# Minibinder Design Against a Cupin Domain

The target is a cupin domain-containing protein from Caulobacteraceae.

Target sequence: MTMIALKAGVAVPELTAWGSPETMGGATLEGDVQISGRTLLGTGRSRQSAGWYAATKGRFRLVYPFQEYATLIEGSLSLTDEATGETVWFEPGDSWIIPKGTPMIWEIHDERAVKHFMVSFDDL

Starting binder: DELPLDEEVLDLIREMMEEYGMSREKAIVAIRYLKRKGYSVSQIKRFLEKLGEMIKQFFDYYYEEVKAQ

Structure prediction before any mutation:
């Protein structure tokens, strides 16, 4: 394995369809959210992975089954932590950390939101 | 709604049990849920190749709720 650079300003690569929020533990609240992605580190069996993720316009709920660090690359996204009621808006370049078990609402305001992510299913 | 246990569904159940460690009962519930959302067996197999651990974790977290639906 060599370093994989995730440079600001590069074009989003071809992404593979990952279904709707329901395939990844979510529930669609509004719109026709379609998720796509590309794994750069790890596999579908790994307890840790990193890569690209995109979600199209809409709203969905997810209780996070993993720890996540991510950076928004494209689009306008708001995230609501349902445990606290806090909503935060993100623009490209902004990052978040979400602990496993956090009940989140995703709202994608543009045609799509694109992120770089790193996740782990392990407890800390 | 009952999930017809035809050959392709039985093969998928076996894959989910053997490759991802899901119980038979959870595999049936997961397939039923995803098929009710409009996904074919072949689409579910593609999702498992990319997201198998995610799918397992979802149905582990929500098993009782999803089963009741």
């Amino acid at each position: 394995m060599t370093m994989i650079a995730l440079k600001a300003g590069v074009a989003v690569p071809e992404l593979t369809a990952w279904g709707s929020p329901e395939t990844m533990g979510g529930a669609t609240l509004e719109g026709d959210v379609q998720i796509s992605g590309r794994t750069l580190l790890g596999t579908g069996r790994s307890r840790q992975s990193a890569g690209w993720y995109a979600a199209t316009k809409g709203r969905f709920r997810l209780v996070y089954p993993f720890q996540e660090y991510a950076t928004l690359i494209e689009g306008s996204l708001s995230l609501t932590d349902e445990a606290t009621g806090e909503t935060v808006w993100f623009e490209p370049g902004d990052s978040w950390i979400i602990p496993k078990g956090t009940p989140m609402i995703w709202e994608i305001h543009d045609e799509r939101a694109v992120k770089h992510f790193m996740v782990s299913f392990d407890d800390l | 709604d009952e999930l017809p246990l035809d050959e392709e569904v039985l093969d998928l159940i076996r894959e989910m049990m053997e490759e991802y460690g899901m119980s038979r009962e959870k595999a049936i519930v997961a397939i039923r849920y995803l098929k009710r959302k409009g996904y074919s067996v072949s689409q579910i197999k593609r999702f498992l190749e990319k997201l198998g651990e995610m799918i397992k974790q979802f149905f582990d977290y929500y098993y009782e709720e999803v089963k009741a639906q």

All structures and binding outcomes here were computed, and none was measured.

## The target's E22–G25 stretch and G44 loop

The first variant, Y33M with F58L, scored below the starting binder, which served as the baseline. Y33 in binder helix 2 had rested against target E22, and F58 in helix 3 against target G25. With both rings gone, the complex could not be modelled reliably, and neither substitution could be singled out.

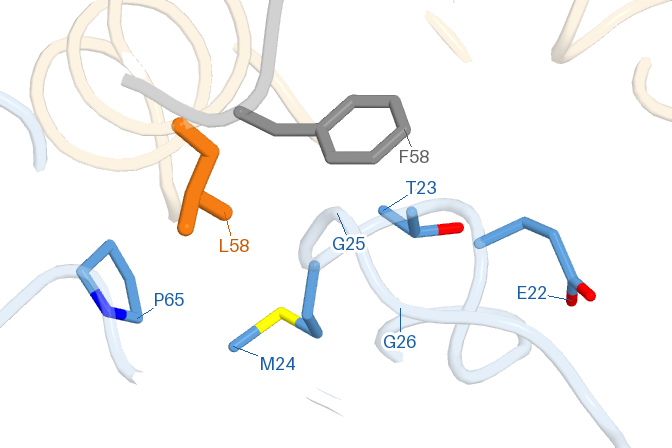
F58L near target M24, G25 and P65, with the old side chain gray, the new one orange and target residues blue. Throughout, dashed lines are the polar contacts of just the one model drawn; only those that persist from model to model count as bonds in the text.

F58R alone was predicted to bind more weakly. No dependable pose emerged. Glycine leaves its backbone exposed, so a flat ring probably covered target G25 better than a flexible, charged chain could.

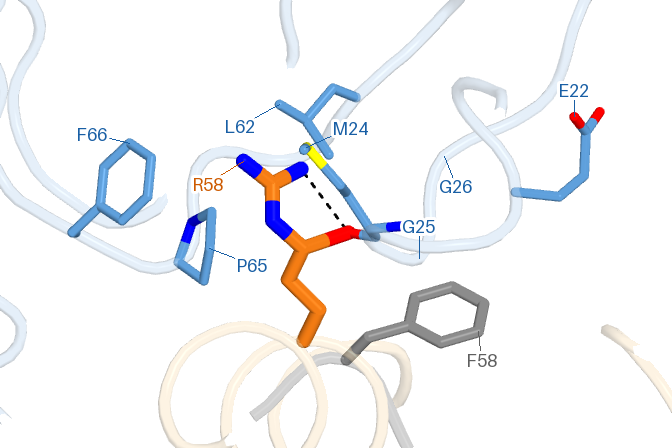
F58R near target M24, G25 and F66.

With Y39R, G52A, M54V and Y62W together, predicted affinity fell. Binder Y39, in a loop, had hydrogen-bonded to target S20. In helix 3, G52 and Y62 had bonded to the backbones of target G44 and V63, while M54 touched target M24, F66 and F121. The new pose was too uncertain to show which change mattered.

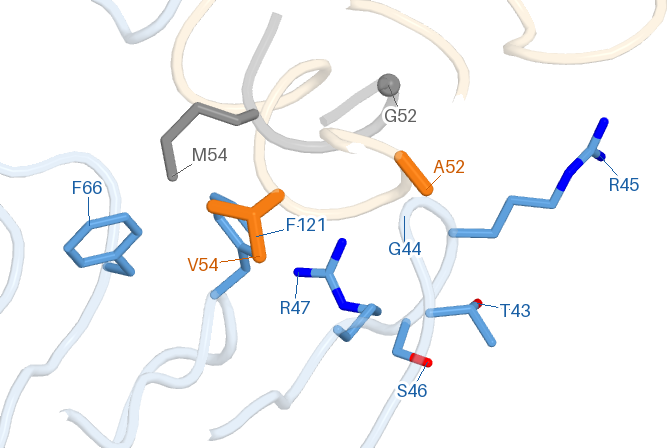
M54V and G52A, laid onto the baseline pose, near target G44, F66 and F121.

E19D, Y33W, L51R and E53D jointly came out behind in the prediction. Binder E19 (helix 1) and E53 (helix 3) had formed salt bridges with target R45 and R47, respectively. Shorter acids may have reached less well, and arginine may have disturbed binder L51's nonpolar contact with target W18 and M24, but no trustworthy pose supported either explanation.

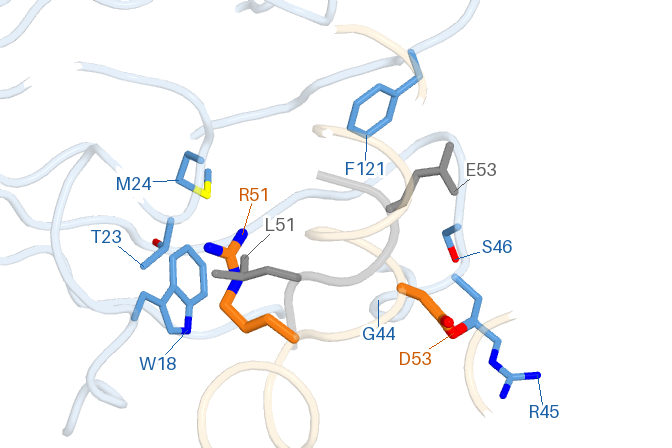
E53D and L51R near target W18, M24 and R45.

## Target W18 and the P65–F121 surface

K50E was predicted to bind more tightly and became the baseline. The lysine in helix 3 had only grazed target W18 and G44, whereas glutamate settled against the target strand at T16 and W18. A carboxylate can accept a hydrogen bond from tryptophan's ring NH, which may have helped. Binder E19 lost some contact with target R45.

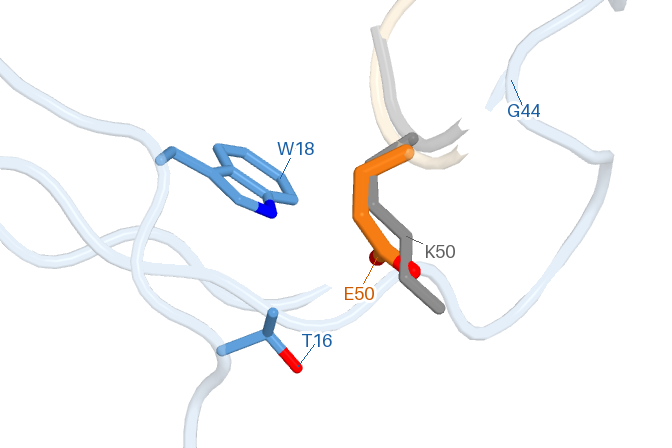
K50E near target T16, W18 and G44.

Q57Y scored below this baseline and was dropped. In helix 3, glutamine had touched target F121, and tyrosine reached target P65 as well. The contacts did not explain the decline.

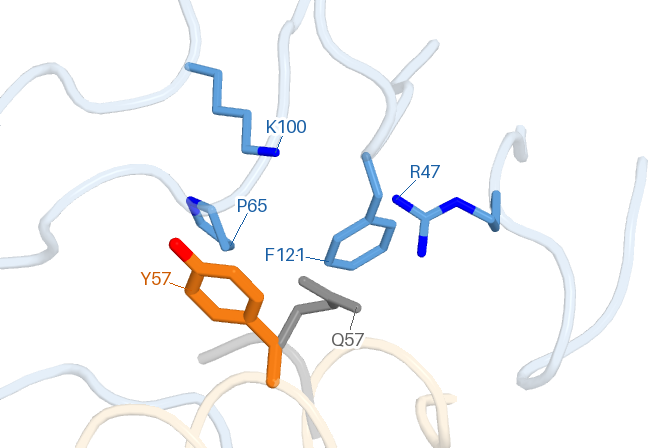
Q57Y near target P65, K100 and F121.

Predicted affinity fell sharply with Y33L, L34Q, L51V and I55P. Binder Y33 had been hydrogen-bonding to the backbone of target G26, L34 had touched target T23, and L51 had covered target W18 and M24. Binder I55 made little contact, but proline lacks an amide hydrogen and could have disrupted helix 3. The variant's placement was unreliable, leaving the cause open.

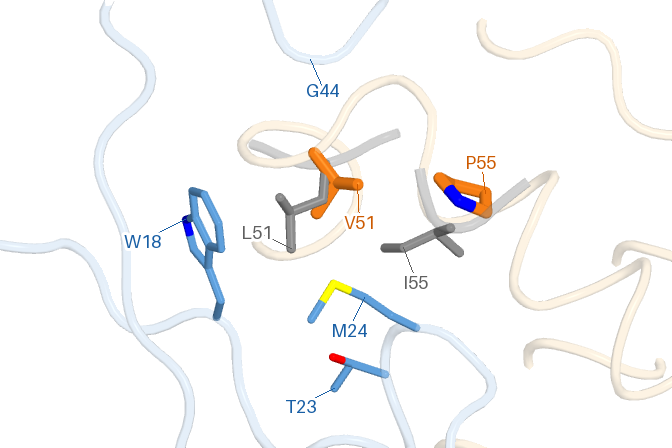
L51V and I55P, laid onto the baseline pose, near target W18, T23 and M24.

## The patch around target G25

F58R, tried on the K50E baseline, came out far behind in the prediction. Here the phenylalanine had nestled among target M24, G25, L62, P65 and F66. Arginine again gave no credible complex, plausibly because this nonpolar patch offered nothing to compensate a buried charge.

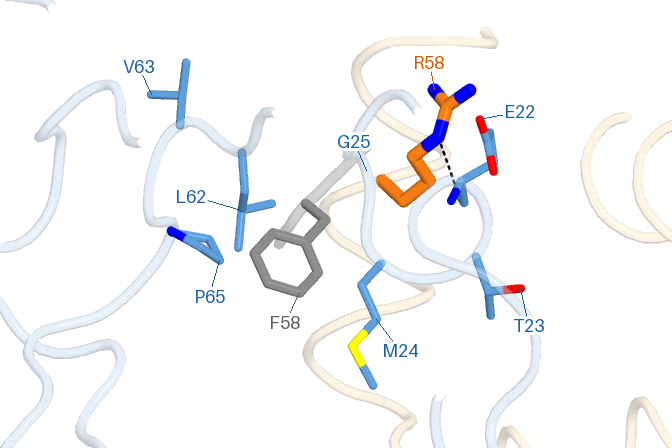
F58R near target M24, G25, L62 and P65.

The variant carrying E19R, E49K, E50D and F58L was predicted to bind much more weakly. It put a positive charge opposite target R45, reversed another near target G44, shortened the acid beside target W18 and removed the ring over target G25. Any of these could have contributed, and the pose was unresolved.

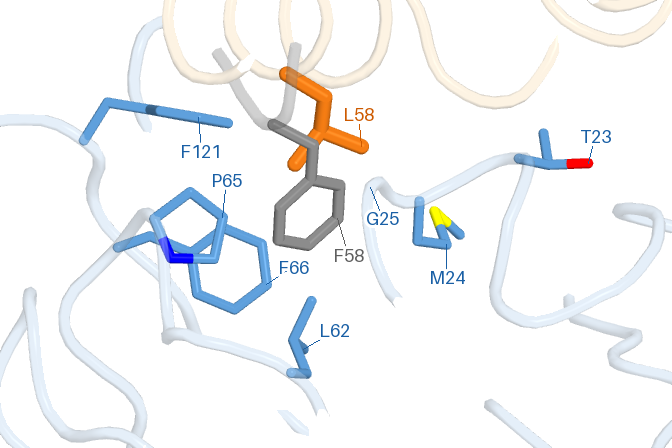
F58L near target M24, G25 and F66.

Y62E scored below the baseline. The tyrosine had lain against target G25, L62 and V63 and hydrogen-bonded to the V63 backbone. Glutamate, smaller and charged, kept no lasting contact with that surface.

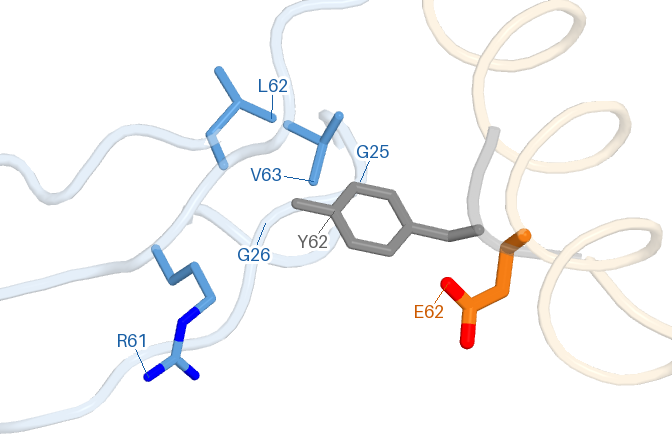
Y62E near target G25, L62 and V63.

## Helix 3 across target G44, M24 and F121

G52N lowered predicted affinity. Binder G52 had made a backbone-to-backbone hydrogen bond with target G44, and asparagine left the docking uncertain. So close an approach may leave no room for a side chain, consistent with the earlier variant containing G52A.

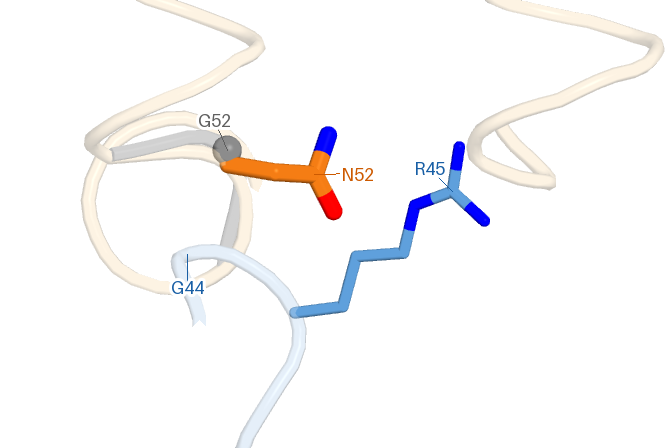
G52N near target G44 and R45.

L51I with M54V came out ahead in the prediction, and both were carried forward. Binder I51 kept leucine's contacts with target W18 and M24, while V54 kept target M24 and F121 but gave up F66. Binder Y62 also lost its hydrogen bond to target V63. Compact, branched side chains may have fitted more snugly, although the contacts showed no obvious gain and neither substitution was tested alone.

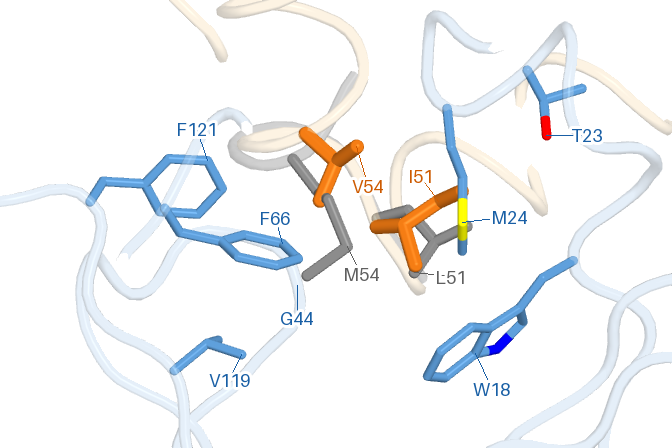
M54V and L51I near target W18, M24 and F121.

Q57Y, tried on this new baseline, raised predicted affinity and was kept. Beyond glutamine's contact with target F121, tyrosine now reached both target P65 and K100, and binder R46 gained contact with target T16. The same substitution had scored lower before, so the changes at binder positions 51 and 54 perhaps let the ring sit differently.

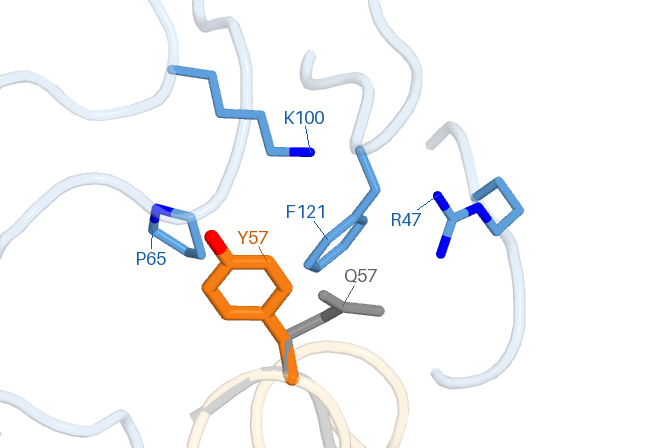
Q57Y beside target P65, K100 and F121.

## Target arginines R45 and R47

E19Q, E53Y, F58H and Y62E together scored far below the baseline. Binder Q19 and Y53 replaced the salt bridges to target R45 and R47 with hydrogen bonds. Binder H58 kept target G25 but lost M24, and E62 made no stable contact where tyrosine had only brushed target V63. Although Y53 touched more of the target loop, lost charge pairing and a smaller, more polar ring at position 58 may have outweighed that.

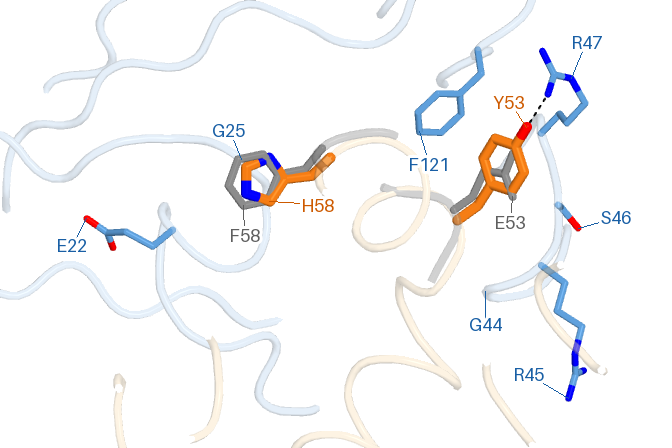
E53Y and F58H near target G25, R45 and R47.

E53I alone was predicted to bind more weakly. Isoleucine preserved the backbone hydrogen bond to target G44 and contact with target R45 and F121, but could not form the salt bridge to target R47. Binder Y57 and F58 also slipped away from target K100 and M24, respectively.

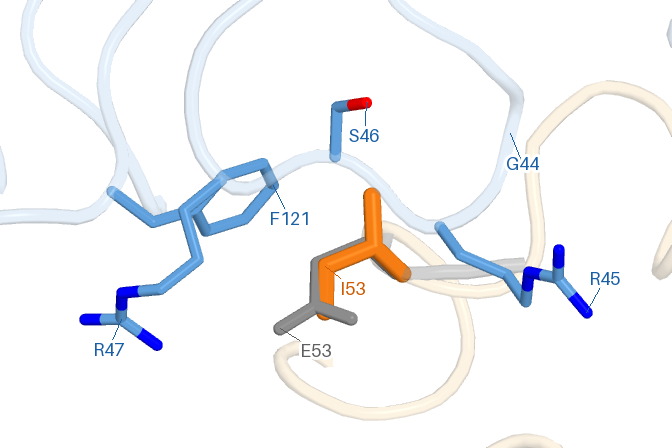
E53I near target G44, R47 and F121.

Predicted affinity also fell with E53M. The more flexible methionine held the same target partners as isoleucine, but the R47 salt bridge and binder Y57's contact with target K100 were again missing. This suggested that charge mattered here. Since the variant containing E53D had also scored lower, glutamate's length might matter too.

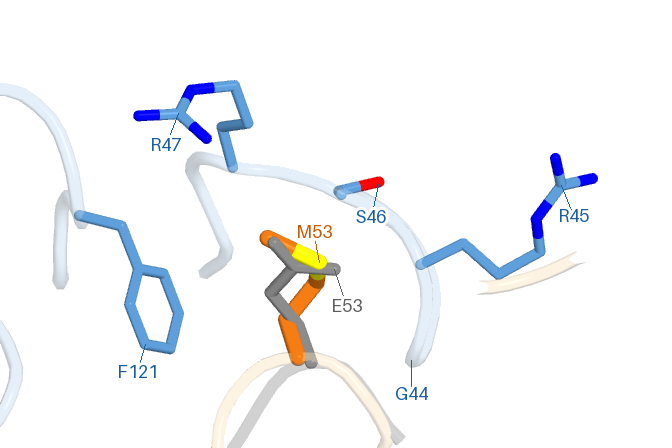
E53M near target R45, R47 and F121.

## The target's T16–W18 strand

E50S came out behind in the prediction. In this baseline, glutamate touched target T16 and W18 and hydrogen-bonded to W18. Serine, probably too short, retained only the nonbonded contact with W18, and binder R46 lost touch with target T16.

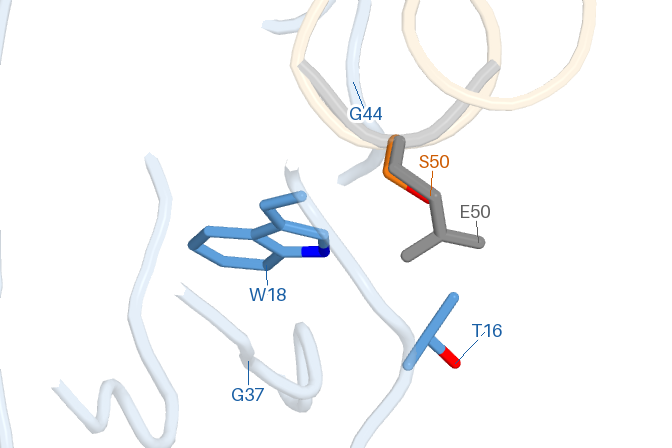
E50S near target T16 and W18.

Y20H, R46H, F47L and E49D together scored above the baseline and were retained. Binder H20, in helix 1, stayed against target R45. In helix 3, H46 kept target T16 and added a hydrogen bond to the backbone of target A17, L47 kept target W18 but lost G19 and T23, and D49 remained peripheral. Binder Y39 gained contact with target G19 and lost one of its hydrogen bonds to target S20. The bond to A17 may have helped, but no substitution was isolated.

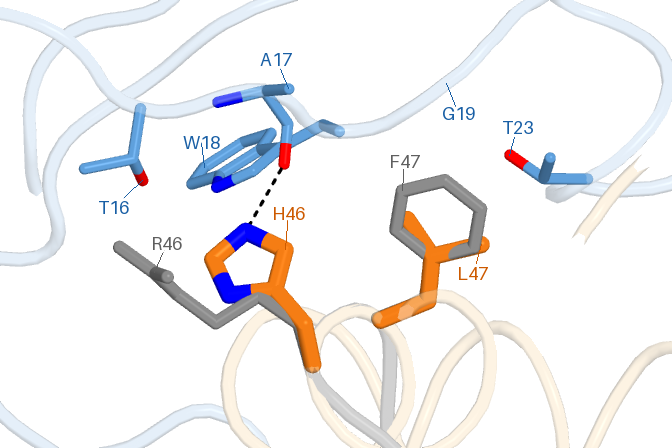
F47L and R46H near target T16, A17 and W18.

## What the target favors

That variant was the best overall, with a confidently modelled interface, and was predicted to bind much more tightly than the starting binder.

Final binder: DELPLDEEVLDLIREMMEEHGMSREKAIVAIRYLKRKGYSVSQIKHLLDEIGEVIKYFFDYYYEEVKAQ

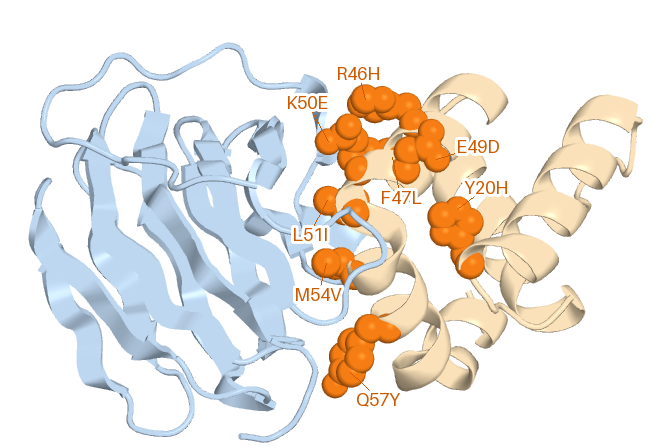
The final complex, with the target pale blue, the binder pale orange and side chains that differ from the start as orange spheres.

The predictions favor an interface carried mainly by binder helix 3. The best-supported choices are glutamate at 50 against target W18, glycine at 52 beside target G44, glutamate at 53 paired with target R47, and phenylalanine at 58 over target M24 and G25. Branched nonpolar residues at binder positions 51 and 54 suit target W18, M24 and F121, and in their company tyrosine at 57 is favored against target P65 and K100. Binder H46 and L47 along the target strand, and Y39 beside target S20, have support only as parts of the whole design.

The predictions disfavor a side chain at binder position 52, a nonpolar residue at 53, serine at 50, arginine at 58 and, at least where tyrosine contacts the target, glutamate at 62. Extra contact alone did not ensure higher predicted affinity, and a substitution's value could depend on its neighbours.